Mutating a minibinder against a 2'-5' RNA ligase

The target is the 2'-5' RNA ligase from Bosea.

Target sequence: MKLRGNLVGPDRYHVSLCGIGAFGEAPSGIVDRLKQIGASMHEPRFDIFFDQAEAFGSSYGQRSLVLTASDTLPALLALQRRLHDAMQAASIPVNERFDPHITLLYDKRPVPRIEIPRLSFTVPEFVLIRSVHGASRHDRLARWSLGS

Starting binder sequence: MIKKIKRSEFEDAVRKALRHLVGEEEVEEELEDVMENPPDFDPDELELFIKSGGKPLISVSIELPPFVDD

Predicted starting complex, target first:
């Protein structure tokens, strides 16, 4: 996998698969280990959809308006589980919880879970990102294509 | 065979959600803000960022493909 660092697209909407952690200086070798893990994933590409909107809360009282799915997304869950397990086997801490969603905005107001017109798209790849504070940009450290 | 989201489809979905957050008169202004200012972090990422005291975050993600125009 070849790194395409600093190339930030205008479309920063994303589905987070694994939040690894926040680092002032990344521990030595963690990025290289993550690149090896990503390169080991040999999953087919797949389609996913989002057809709900709702508010997620945080422990700091902030809420987020997010898009979610009314059903399981089996191929996405399988990819995420394999990534999670590989990271655990490499002693890289990862969050245990995975609720697929796209974040639209931050707001403190509650929003009930509602149905939206279905948004469907193909997932042809996944990326390793370093998010820089206040810059409104993501540094892509690696990118991996999914199969056909 | 690569399915992408039309910009209008994404905007319609966001518009529907926004009607539960803001008044009808404010929906188009808020939609414009959403489309121009995608969040850097999801809620879990934001929590990690805050707990770390504001340090850069490393994550593995799927990016939405570029929107397609009509």
């Amino acid at each position: 996998m070849k790194l395409r660092g600093n190339l930030v697209g205008p479309d920063r909407y994303h589905v987070s698969l694994c939040g690894i952690g926040a680092f002032g200086e990344a521990p030595s070798g963690i990025v290289d280990r993550l690149k090896q893990i990503g390169a080991s994933m040999h999953e087919p590409r797949f389609d996913i959809f989002f057809d709900q909107a709702e508010a997620f809360g945080s422990s700091y009282g902030q809420r987020s308006l997010v898009l979610t799915a009314s059903d399981t997304l089996p191929a996405l869950l399988a990819l995420q589980r394999r990534l999670h397990d590989a990271m655990q086997a490499a002693s890289i801490p990862v969050n245990e919880r995975f609720d697929p969603h796209i974040t639209l905005l931050y707001d403190k107001r509650p929003v009930p879970r509602i149905e939206i017109p279905r948004l469907s798209f193909t997932v042809p790849e996944f990326v390793l990102i370093r998010s820089v504070h206040g810059a409104s940009r993501h540094d892509r450290l690696a990118r991996w294509s999914l199969g056909s | 065979m690569i399915k992408k989201i039309k910009r209008s489809e994404f905007e319609d979905a966001v518009r529907k959600a926004l009607r539960h957050l803001v008044g009808e008169e404010e929906v188009e202004e808020e939609l414009e803000d959403v489309m121009e200012n995608p969040p850097d972090f999801d809620p879990d990422e934001l929590e990690l960022f805050i707990k770390s005291g504001g340090k850069p975050l490393i994550s593995v993600s799927i990016e939405l493909p570029p929107f397609v125009d009509d």

Every structure and outcome here comes from computer prediction, not from measurement.

1. What do F41R and K55R do, given that binder Phe41 touches target Ser131 and makes a backbone hydrogen bond to Tyr106, while binder Lys55 lies against target Ala22, Phe23 and Gly24? The candidate scores below the starting design, which remains the baseline. Arg55 keeps the lysine's contacts, but Arg41 moves to target Ser136 and the binder shifts. Losing the aromatic ring may be the cost, though the pair cannot be separated.

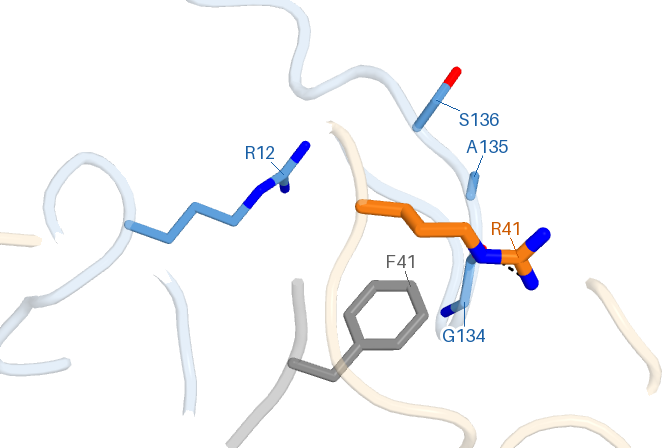
F41R near target Arg12 and Ser136, with the old binder overlaid on the new pose, the old side chain gray, the new one orange and target residues blue. These views use one predicted model apiece and draw its polar contacts as dashes; the text follows the consensus of the predictions, so the two can differ.

2. How about F10W with V22D, where Phe10 in the binder's first helix meets target Tyr13, Leu104 and Leu119, and loop residue Val22 only grazes target Arg109? Predicted binding is reduced. Trp10 adds target Leu67 and Ile102, and Asp22 forms a salt bridge with Arg109, but binder Lys16, Ala17 and Leu21 each lose a contact. The larger ring may unseat the rest of the helix.

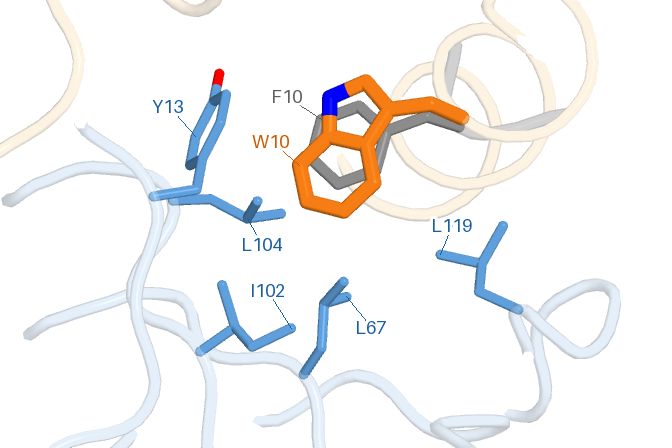
F10W among target Tyr13, Leu67, Ile102, Leu104 and Leu119.

3. In the binder's third helix, Leu46 rests on target Tyr106 and Phe49 on target His133, so what follows from L46E and F49Y? The calculation disfavors the pair. Tyr49 still meets His133, whereas Glu46 hardly reaches Tyr106. A carboxylate is probably a poorer partner than leucine for that ring, although the tyrosine may also contribute.

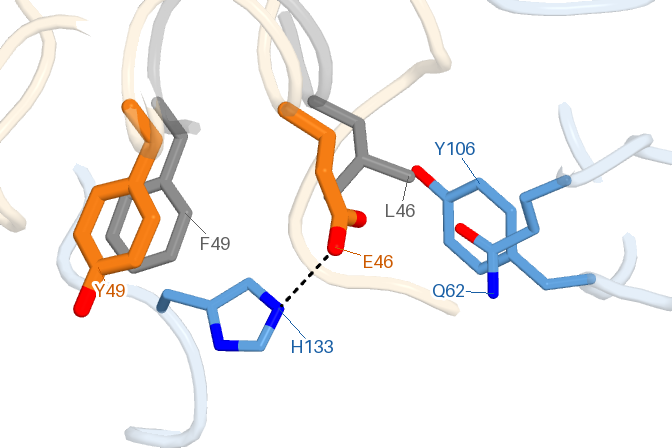
L46E and F49Y beside target Gln62, Tyr106 and His133.

4. What does L64Y do in the binder's tail, where leucine pairs its backbone with target Tyr13 and nestles among Tyr13, His14, Ile102 and Phe121? It underperforms in silico. Tyr64 keeps the backbone bond and the packing on Tyr13 and Phe121, but loses His14 and Ile102. This site seems to fit a branched aliphatic group better than a long, flat ring.

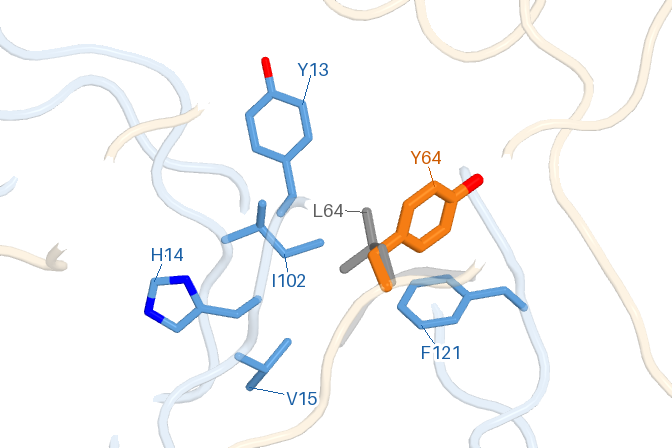
L64Y with target Tyr13, His14, Ile102 and Phe121.

5. Binder Ile2 touches target Thr122, and Asp44 in the third helix just brushes target Asn95; how do I2D and D44F fare? Predicted binding is improved, and both mutations enter the baseline. Asp2 keeps Thr122 and gains a salt bridge to target Arg45, while Phe44 settles against target Phe56 and His101. Charge pairing, aromatic packing or simply removing the aspartate at 44 could each be responsible.

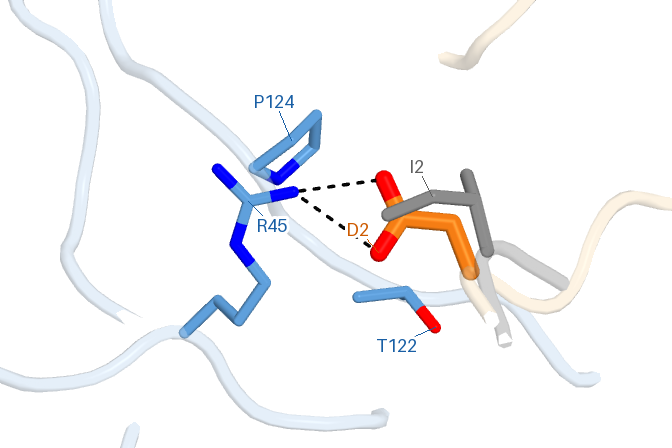
I2D near target Arg45, Thr122 and Pro124.

6. What happens with P39D, at a binder loop proline that sits against target Tyr13, Thr103, Leu104 and Tyr106? The candidate scores far below the baseline. Asp39 touches target Leu105 and Tyr106 and hydrogen bonds to the latter's backbone, but gives up the other partners, and neighboring binder Asp40 loses target His133. Proline's rigid, nonpolar ring probably both fills this spot and shapes the loop.

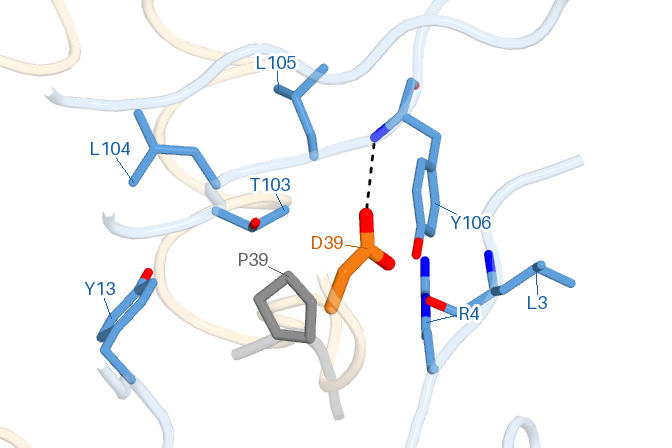
P39D beside target Tyr13, Thr103, Leu104, Leu105 and Tyr106.

7. How does K3L compare, when binder Lys3 lies along target Ser120 and Phe121 and hydrogen bonds through its backbone to Thr122? Predicted binding is essentially unchanged, and the baseline keeps lysine. Leu3 touches target Thr122 and Pro124, while binder Asp2 takes over the backbone bonds and loses its salt bridge. The terminus appears able to rearrange at little cost.

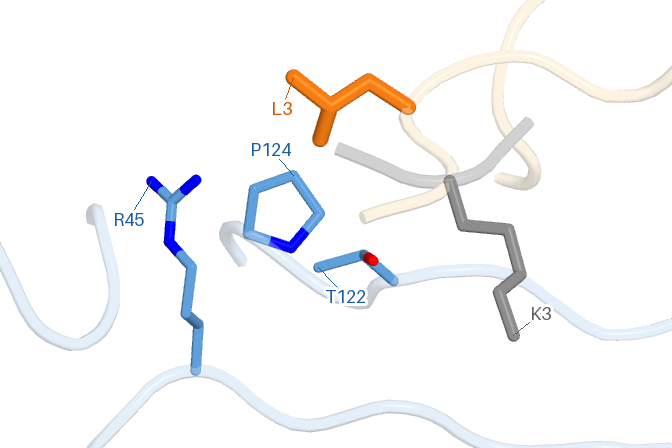
K3L near target Arg45, Thr122 and Pro124, with the old binder overlaid on the new pose.

8. What comes of L18A and F44A, with binder Leu18 only skimming target Leu65 and Leu105, and binder Phe44 resting on target Phe56 and His101? Together they are expected to hurt binding greatly. Neither alanine holds a steady target contact. It is tempting to blame the missing ring, but Leu18 may support the binder's own fold from the first helix, and this candidate cannot distinguish the two.

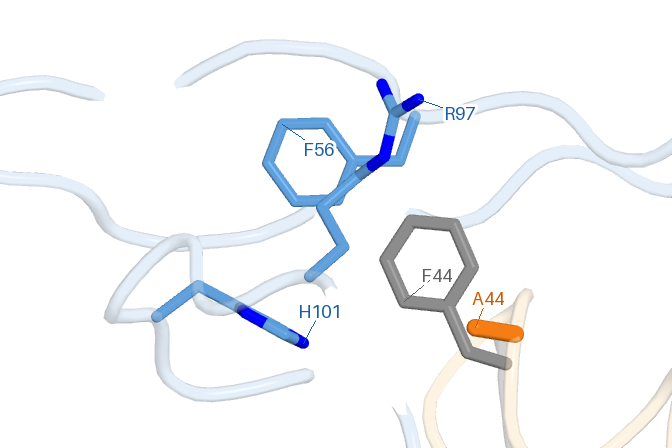
F44A with target Phe56, Arg97 and His101.

9. Ala17 in the binder's first helix touches target Leu65, and Pro65 in its tail touches target Phe121, so where do A17Q and P65M lead? The calculation strongly disfavors them. The binder adopts a different pose, with Gln17 against target Leu67, Ile116 and Leu119, and Met65 against target Glu125, Val127 and Arg140. The earlier arrangement may depend on a small residue at 17, a rigid one at 65, or both.

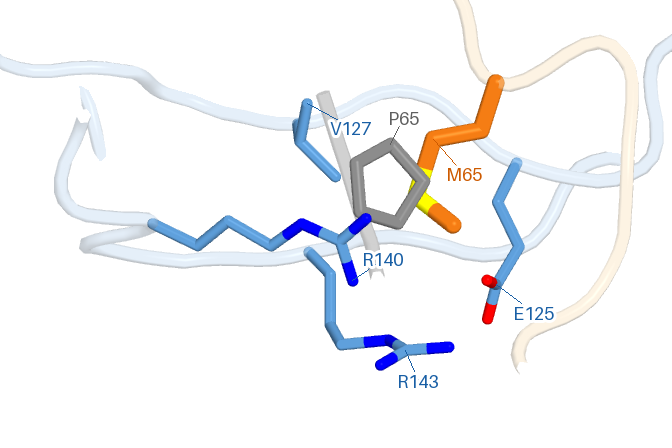
P65M near target Glu125, Val127 and Arg140, with the old binder overlaid on the new pose.

10. What about K4Y with P39N, where binder Lys4 grazes target Ser120 and Phe121, and binder Pro39 meets target Tyr13, Thr103, Leu104 and Tyr106? This candidate scores below the baseline. Tyr4 finds no steady partner, and Asn39 retains only Thr103 and Tyr106. Since neutral asparagine also sheds contacts, charge may not be the whole problem with aspartate at 39, though K4Y clouds the comparison.

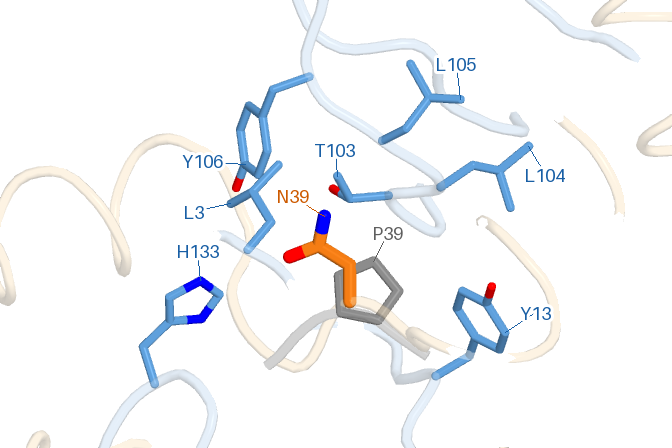
P39N among target Tyr13, Thr103, Leu104 and Tyr106.

11. On the binder's strand, Ile62 pairs its backbone with target Val15 and packs against Leu17 and Val123; what does I62E do? Predicted binding is reduced. Glu62 keeps the backbone bond and Val123 but loses Leu17, and binder Phe44 loses its aromatic partners. The likely penalty is placing a charge among hydrophobic side chains.

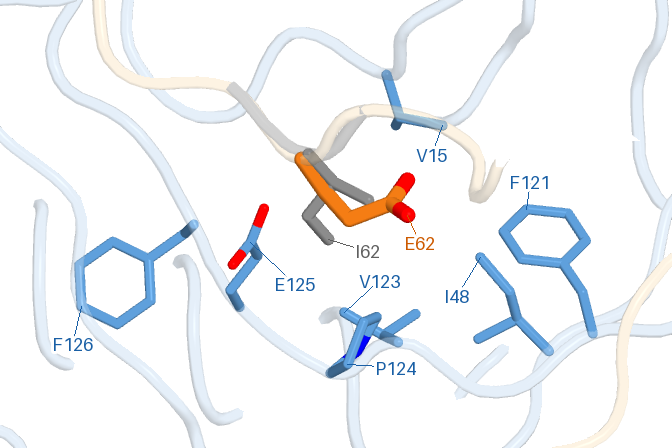
I62E with target Val15, Phe121, Val123 and Phe126.

12. How do E36Q and E45T fare, given that binder Glu36 has no steady target contact and binder Glu45 hydrogen bonds to target Ser16? They underperform in silico. Neither new residue engages the target. Threonine is probably too short to reach Ser16, although either mutation could also affect the helix it sits in.

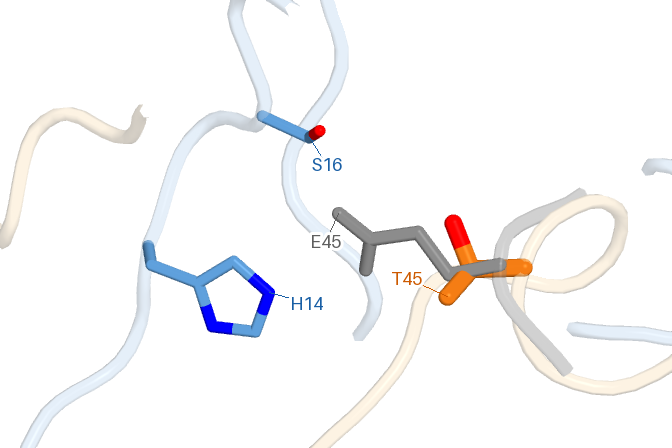
E45T beside target His14 and Ser16.

13. What is the effect of P56H, just before the binder's strand, where proline touches target Arg130 and Val132? The candidate scores about level with the baseline, so proline stays. His56 loses that packing but makes a backbone hydrogen bond with target Phe23, while binder Asp40 trades target His133 for Ser136 and His138. The gains and losses may roughly cancel.

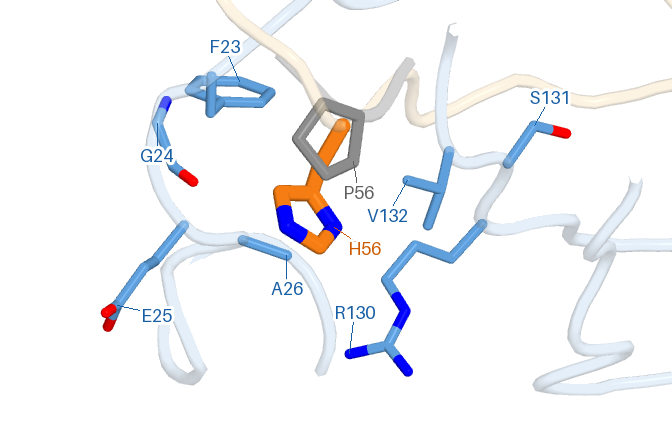
P56H near target Phe23, Arg130 and Val132.

14. And L57V, at a binder strand residue whose steady contact is a backbone pairing with target Ser131? It is favored by the calculation and joins the baseline. Val57 makes the same pairing, so local contacts do not explain the gain. Elsewhere, binder Asp42 gains a backbone bond to target Tyr106, and binder Phe44 now meets target Gly19 and Asn95. Valine's preference for strands may help steady this segment.

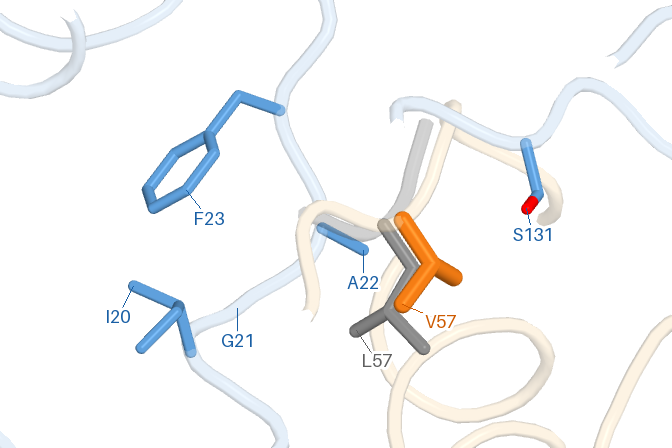
L57V with target Gly21, Ala22, Phe23 and Ser131.

15. Leu21 in the binder's first helix lies against target Leu105, Asp107, Arg109 and Val111, so what does L21V change? Predicted binding stays about the same, and leucine is retained. Val21 instead touches target Leu65 and makes a backbone hydrogen bond to Arg109. This patch seems to accept either aliphatic side chain.

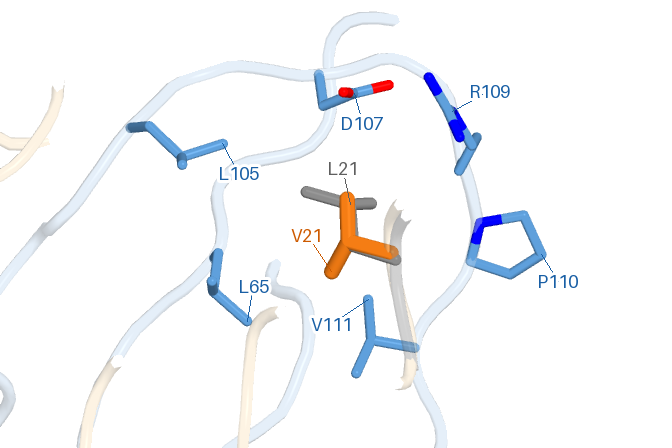
L21V among target Leu65, Leu105, Asp107, Arg109 and Val111.

16. What does F44G do, now that binder Phe44 rests on target Gly19 and Asn95? The calculation is largely indifferent, and the baseline keeps phenylalanine. Gly44 has no steady target contact, so the ring appears dispensable here. That points toward L18A as the cause of the drop in candidate 8, though the baseline and the ring's partners differ between the two comparisons.

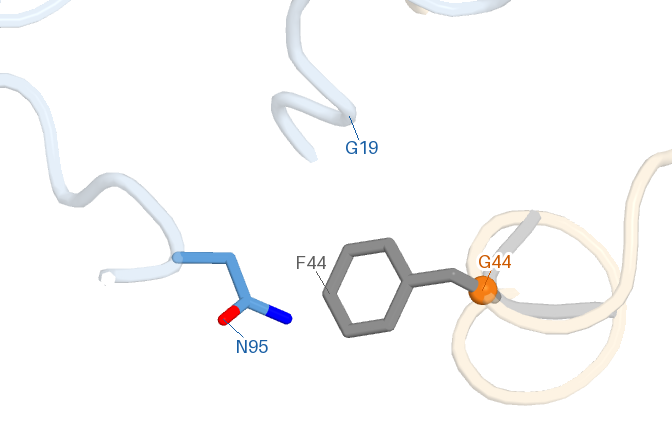
F44G beside target Gly19 and Asn95.

17. How do L46F and I58A compare, when binder Leu46 touches target Leu3 and Tyr106, and binder Ile58 packs against target Ile20, Phe23 and Arg130 while pairing its backbone with Ile20 and Gly21? They are expected to hurt binding. Phe46 only brushes target Tyr106 and His133, and Ala58 keeps just the Ile20 backbone bond and the Phe23 contact. Lost hydrophobic packing at either site could account for this.

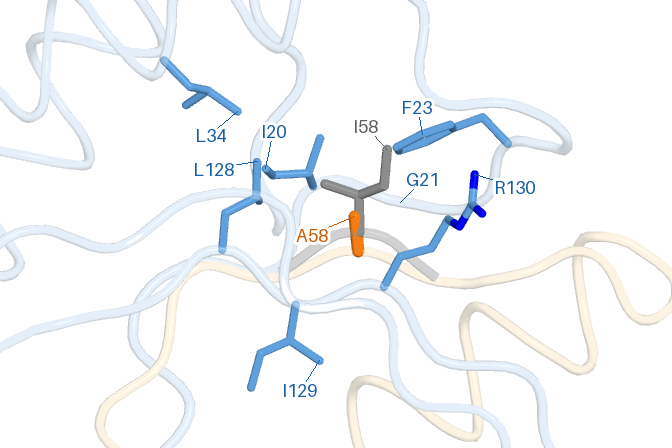
I58A with target Ile20, Gly21, Phe23 and Arg130.

18. What follows from N37L and E63K, where binder Asn37 grazes target Arg4 and Tyr13, and binder Glu63 forms salt bridges with target Arg12 and Arg140 while sitting near Glu125? Predicted binding is sharply reduced. Leu37 scarcely reaches target Arg12. Lys63 finds target Asp11 and His138, but forfeits both arginine bridges and brings a positive charge close to Arg140. The charge reversal is the likelier cause, though it is not tested alone.

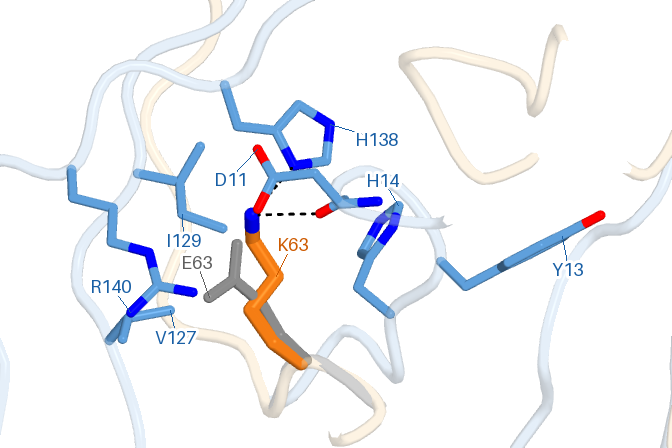
E63K near target Asp11, Val127, Ile129, His138 and Arg140.

19. Binder Met1 lightly touches target Thr122, and binder Pro65 rests on target Phe121; what do M1S and P65I bring? The candidate scores far below the baseline. Ser1 remains marginal, Ile65 only skims target Tyr13, His14 and Phe121, and the binder shifts, losing first-helix contacts with target Glu115 and Ile116. Both candidates that replace Pro65 change the pose, suggesting that its rigidity matters, although each carries a second mutation.

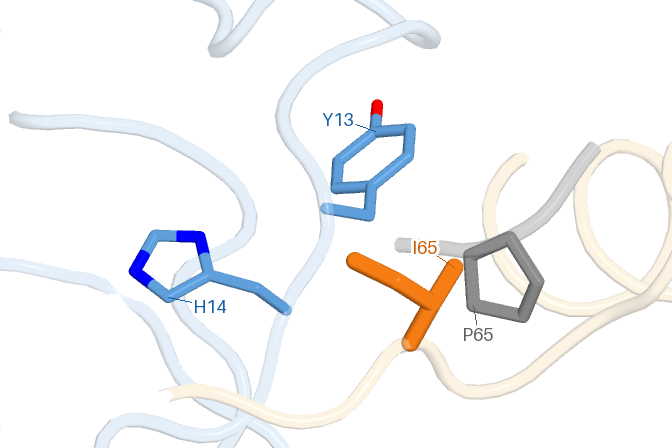
P65I near target Tyr13 and His14, with the old binder overlaid on the new pose.

The best design is candidate 14, which carries I2D, D44F and L57V. It scores far above the starting design, and its interface is predicted with confidence.

Final binder sequence: MDKKIKRSEFEDAVRKALRHLVGEEEVEEELEDVMENPPDFDPFELELFIKSGGKPVISVSIELPPFVDD

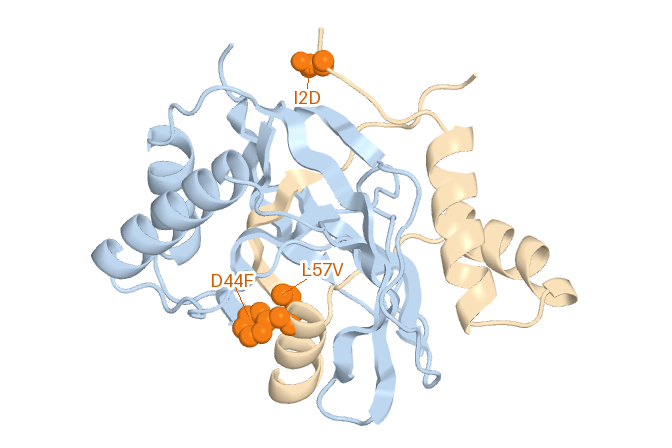
The whole final complex, with the target pale blue, the binder pale orange and the side chains changed by I2D, D44F and L57V as orange spheres.

So what does this target want from a binder? The predictions favor a strand, running from about binder position 57 to 63, that pairs its backbone with the target's strands. Valine is preferred to leucine at 57. Aliphatic side chains suit position 62, against target Leu17 and Val123, and position 64, against target Ile102 and Phe121. In the preceding part of the binder, proline at 39 is favored against target Tyr13, Thr103 and Leu104.

Paired mutations give less certain support to binder Ile58 and Leu46 for packing, Glu63 facing the target's arginines, Glu45 reaching target Ser16, Phe41 and Pro65 for holding the pose, and Phe10, Ala17 and Leu18 in the first helix. Asp2 and Phe44 are favored as a pair, yet neither the salt bridge nor the ring appears essential, and binder positions 3, 21 and 56 tolerate the substitutions tried. The predictions argue against carboxylates at 39 and 62, tyrosine at 64 and, probably, a positive charge at 63 or the loss of proline at 65.